Tuning a nanobody against a CheY-like chemotaxis protein

The nanobody in this study covered a patch of a CheY-like chemotaxis protein made of one helix face and the loops beside it. The helix offered mostly hydrophobic side chains, with lysines toward one end, while the loops mixed proline with polar and charged residues. All structures and binding outcomes here came from computation, not experiment.

Target sequence: MKKFKDLECILLVDDDAPTNFIHTKMIQKSGVDVAIKAVTSAQEALDYITHTGAYEHTPDKMMQPGIIFLDINMPGLSGWDFIEEYRKLDSRFKIHVIIIMLTTSLNPADEAHAKSIAEIACFLHKPLKPETVVELSQRFFEEL

Starting nanobody: EVQLVESGGGLVQAGGSLRLSCVASGITSPLEWIAWYRQPPGNERDWVATILGEDTFYADSVKGRFTVSRDNAKNTLYLQMNSLEPEDTATYYCWDDGRKIWGQGTLVTVSS

Residues are numbered sequentially along each chain, not by an antibody scheme. In the starting model, the binder's framework residue W47 lay against target P18 and F21. From CDR2, T50 touched target I22, L52 reached M26 and P127, F57 spread over F21, I22, K25 and M26, and D55 formed a salt bridge with K29. On the target's loops, W33 of CDR1 met K126 and P127, and K100 of CDR3 met T104. Each trial made one change to the binder and was compared with the running best.

Trial 1 made the change G98Y in CDR3, which was predicted to stabilize the complex. Glycine had made no steady contact with the target, whereas tyrosine rested on target P127. Aromatic rings pair well with proline, and covering it probably accounted for the gain. The variant became the running best.

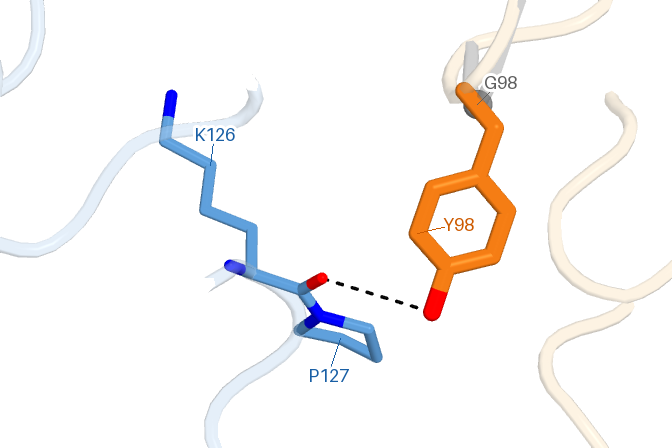
G98Y near target K126 and P127, with the old binder laid onto the new pose; in close-ups the old side chain is gray, the new one orange and target residues blue. Dashes in these pictures mark polar contacts in a single prediction; some don't hold up in repeat predictions, and the text doesn't count them.

In trial 2, Y98W was predicted to destabilize the complex. Tyrosine had sat against target P127, but with tryptophan the binder could not be placed reliably. The larger double ring may have fitted this spot poorly, and Y98 was kept.

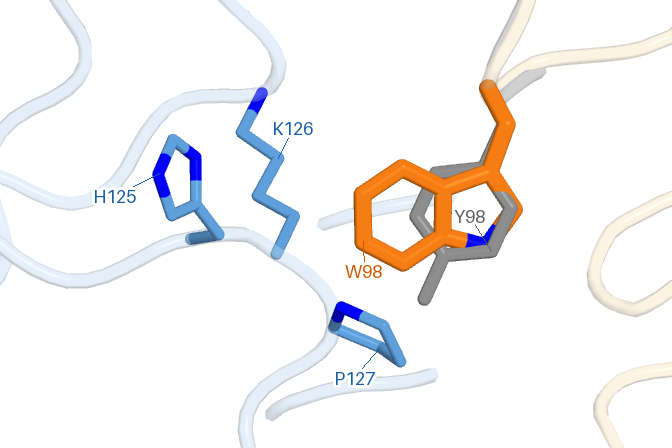
Y98W beside target H125, K126 and P127.

Trial 3 tested K100N, also in CDR3, and the prediction was a strongly destabilized complex. Lysine had leaned on target T104, and the asparagine variant had no dependable binding pose. Asparagine is shorter and uncharged, so either reach or charge could have mattered. K100 stayed.

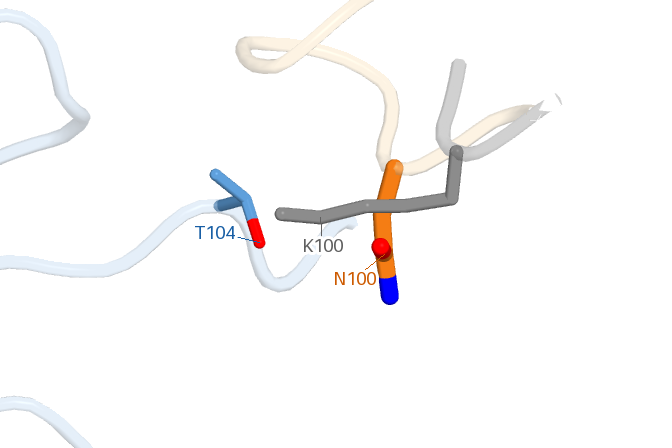
K100N with target T104.

F57R, the CDR2 change in trial 4, was predicted to destabilize the complex greatly. In the running best, phenylalanine covered target I22, K25 and M26, while the arginine variant's placement was uncertain. Putting a positive charge on a greasy patch next to a lysine was a plausible cause, and the change was dropped.

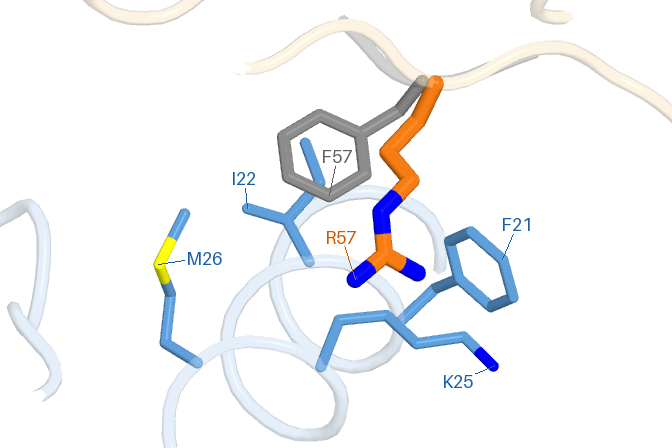
F57R near target F21, I22, K25 and M26, with the variant laid onto the earlier design's pose.

With D55G in trial 5, the complex was predicted to be much less stable. This CDR2 aspartate had touched target M26 and paired with the positive charge of K29. Glycine has no side chain to do either, and no trustworthy pose emerged. The lost salt bridge was a likely cause, although glycine may also have loosened the loop. D55 remained.

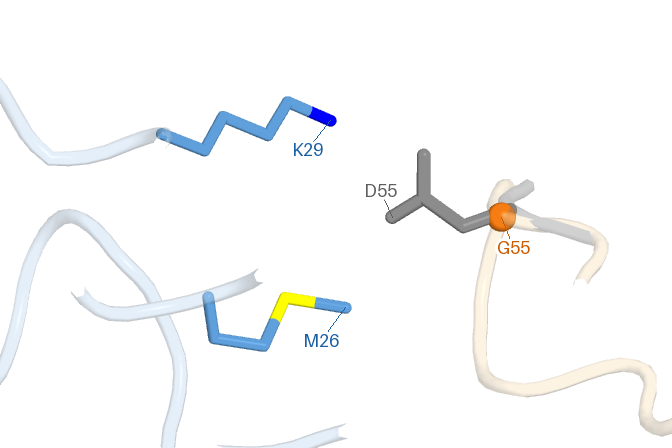
D55G near target M26 and K29, with the variant laid onto the earlier design's pose.

Trial 6 introduced D97E in CDR3, and it was predicted to stabilize the complex substantially. Aspartate had only grazed target T104, and the longer glutamate came close to target D16, another negative charge. Elsewhere, binder F57 regained contact with target F21, while binder D55 lost its contact with M26. These contacts did not explain so large a gain, since like charges normally repel. The running best now carried G98Y and D97E.

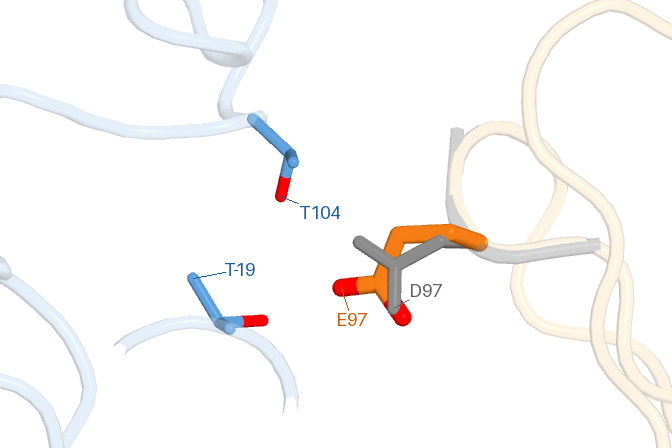
D97E with target T19 and T104.

Trial 7 applied the reversion Y98G, which was predicted to destabilize the complex. With E97 beside it, tyrosine had been lying against target K126 and P127 and hydrogen bonding to the K126 backbone. Glycine gave all that up and merely brushed T104. Tyrosine evidently still contributed in the new background, so it stayed.

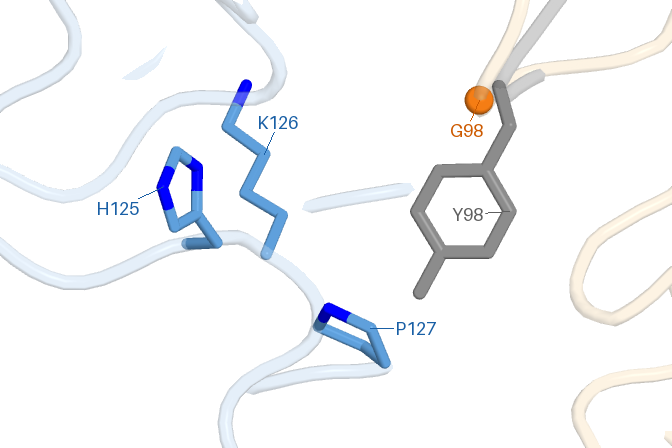
Y98G alongside target H125, K126 and P127.

A large destabilization was predicted for D55K in trial 8. The lysine touched target M26, but the salt bridge to K29 gave way to two positive charges close together. Taken with the glycine result, this suggested that the position needed a negative partner for K29, and that contact with M26 was no substitute. The change was discarded.

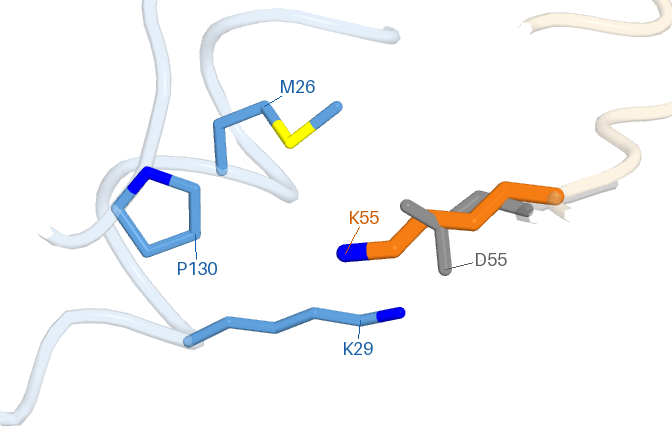
D55K with target M26, K29 and P130.

In trial 9, the CDR2 change L52I was predicted to stabilize the complex. Leucine had by then been touching only target P127, while isoleucine reached both P127 and I22, and binder F57 slipped away from target F21. Isoleucine is the same size as leucine but branches nearer the backbone, a shape that seemed better at spanning the target's helix and loop. L52I joined the running best.

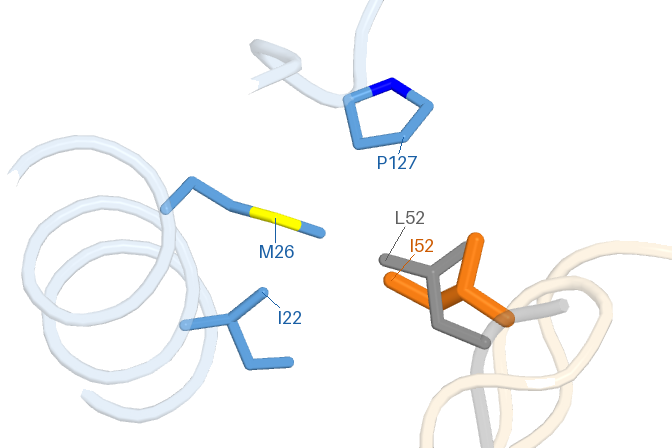
L52I among target I22, M26 and P127.

Trial 10 tried F57L, which was predicted to destabilize the complex sharply. Phenylalanine's contacts with target I22, K25 and M26 gave way to a model with no reliable docking position. Leucine is hydrophobic and uncharged, so the charge argument made for arginine could not be the whole story. Both changes removed a broad, flat ring, the likelier common cause. F57 was retained.

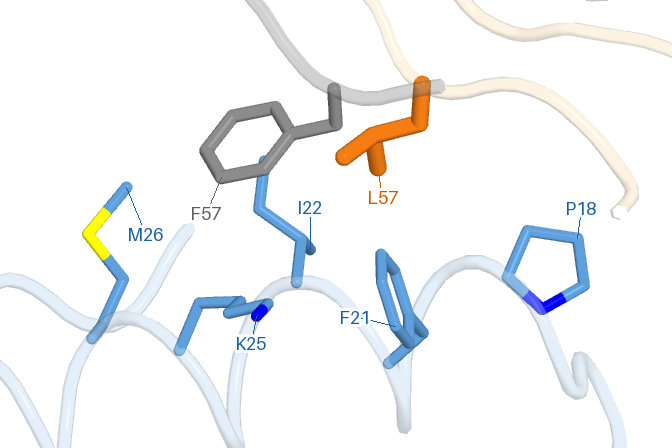
F57L with target P18, F21, I22, K25 and M26.

For E97F in trial 11, the predicted outcome was a far less stable complex. Phenylalanine removed the negative charge near target D16, but made only glancing contact with D16, T19 and T104. Binder Y98 also stopped resting against target K126. A rigid ring may have suited this polar corner poorly and disturbed its neighbor, and E97 stayed.

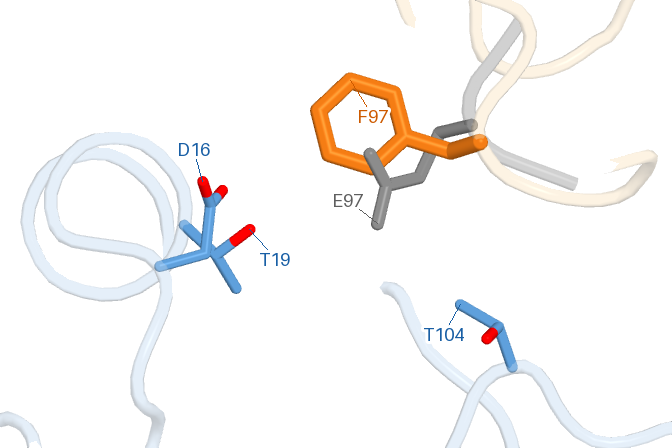
E97F near target D16, T19 and T104.

Trial 12 made T50N in CDR2 and was predicted to destabilize the complex heavily. Threonine and asparagine both touched target I22, so the contacts alone did not explain the drop. Threonine can offer a methyl group to an isoleucine, where asparagine brings a polar amide, which may have been a poorer match. T50 was kept.

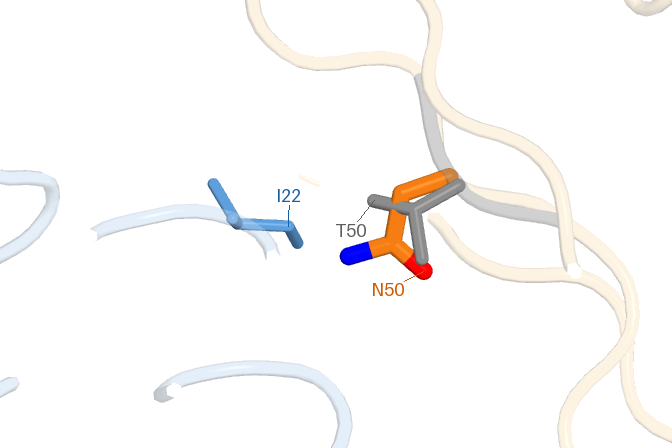
T50N next to target I22.

The change in trial 13, F57M, was predicted to leave the complex greatly destabilized. Where phenylalanine had covered target I22, K25 and M26, methionine yielded no well-defined pose. Like arginine and leucine, it lacks an aromatic ring, which strengthened the inference that shape mattered here as well as greasiness. The running best kept F57.

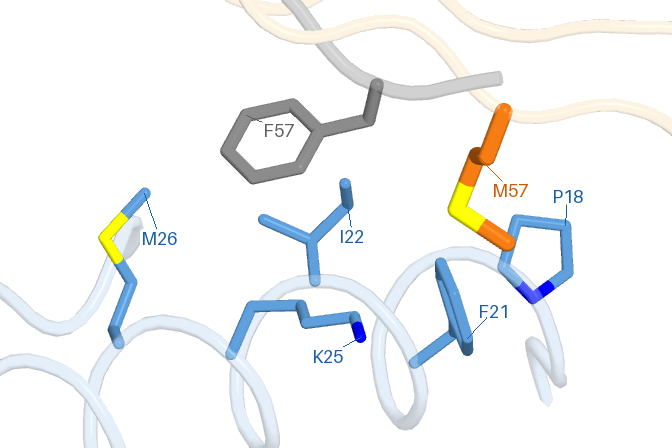
F57M with target P18, F21, I22, K25 and M26.

Trial 14 reversed a charge with E97K, and this was predicted to destabilize the complex severely. The new contacts looked attractive: lysine formed a salt bridge with target D16, hydrogen bonded to T19 and lay against T104. It also came near the positive charge of target K126. That repulsion may have counted against it, but could not explain why glutamate also did so much better than aspartate and phenylalanine. E97 remained, despite its less appealing contacts.

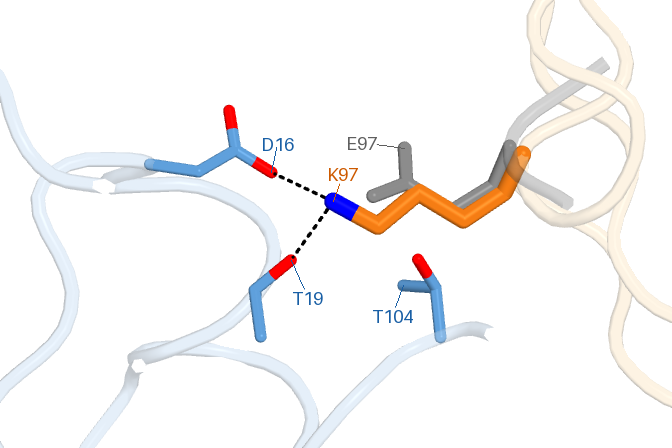
E97K with target D16, T19 and T104.

In trial 15, D55E was predicted to leave the stability of the complex essentially unchanged. Glutamate formed the same salt bridge to target K29 as aspartate had. Set beside the glycine and lysine variants, this suggested that negative charge mattered more than exact length. The running best stayed as it was.

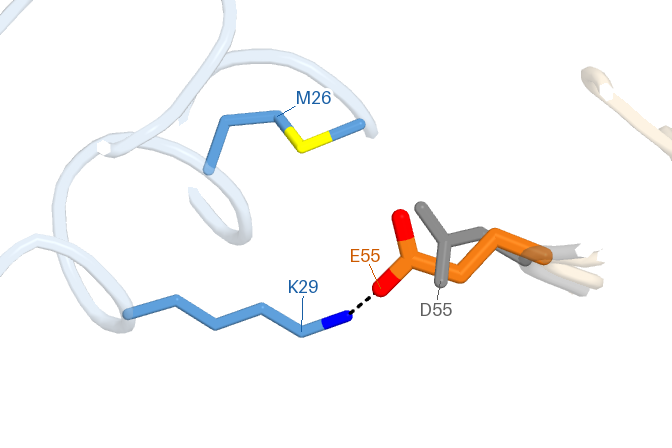
D55E beside target M26 and K29.

Trial 16 tested T50L, for which a major destabilization was predicted. Threonine had sat against target I22, and the leucine variant could not be positioned with any certainty. Added hydrophobicity therefore did not help. Leucine and asparagine both branch farther from the backbone than threonine, so the site may have needed its compact shape. The change was not kept.

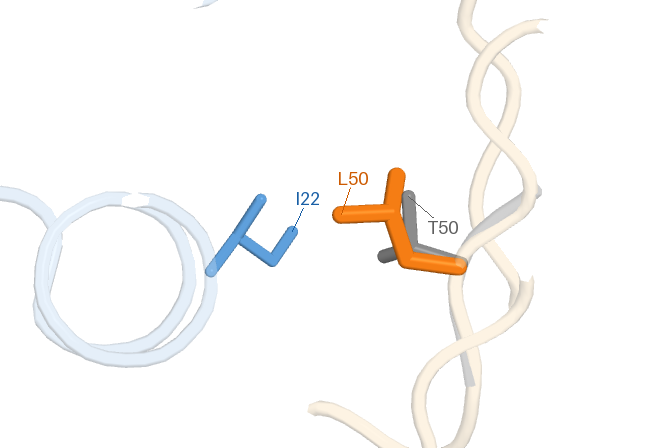
T50L near target I22, with the variant laid onto the earlier design's pose.

The best design overall carried L52I, D97E and G98Y. It was predicted to form a far more stable complex than the starting nanobody, and its interface was modelled with confidence.

Final nanobody: EVQLVESGGGLVQAGGSLRLSCVASGITSPLEWIAWYRQPPGNERDWVATIIGEDTFYADSVKGRFTVSRDNAKNTLYLQMNSLEPEDTATYYCWDEYRKIWGQGTLVTVSS

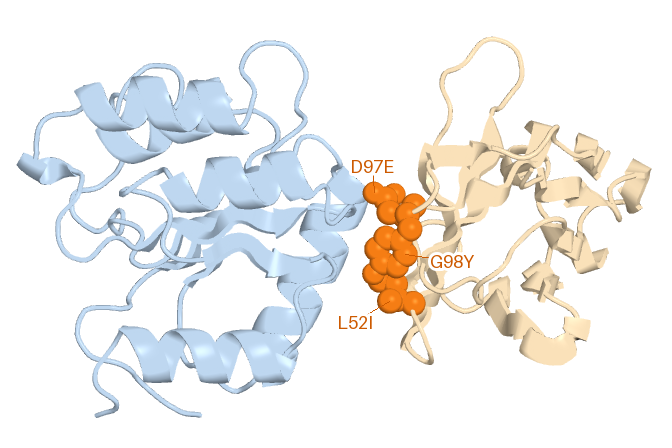
The whole final complex, with the target pale blue, the binder pale orange and the side chains that differ from the start as orange spheres.

On the target's helix, the predictions favored closely matched shapes: a compact threonine at binder position 50 against I22, an isoleucine at 52 spanning I22 and P127, and a phenylalanine at 57 over I22, K25 and M26. They also favored an acid at 55, either aspartate or glutamate, to pair with target K29. Binder W47 covered target P18 and F21, and W33 covered K126 and P127, though neither tryptophan was varied.

On the loops, the predictions favored tyrosine at binder position 98, which ended up against target T104 and K126 with a hydrogen bond to the K126 backbone. They preferred glutamate at 97, for reasons the contacts left unclear, and lysine over asparagine at 100, although K100 was not among the final contacts. The choices to avoid, by these predictions, were asparagine or leucine at 50, loss or reversal of the charge at 55, nonaromatic replacements at 57, phenylalanine or lysine at 97, and glycine or tryptophan at 98.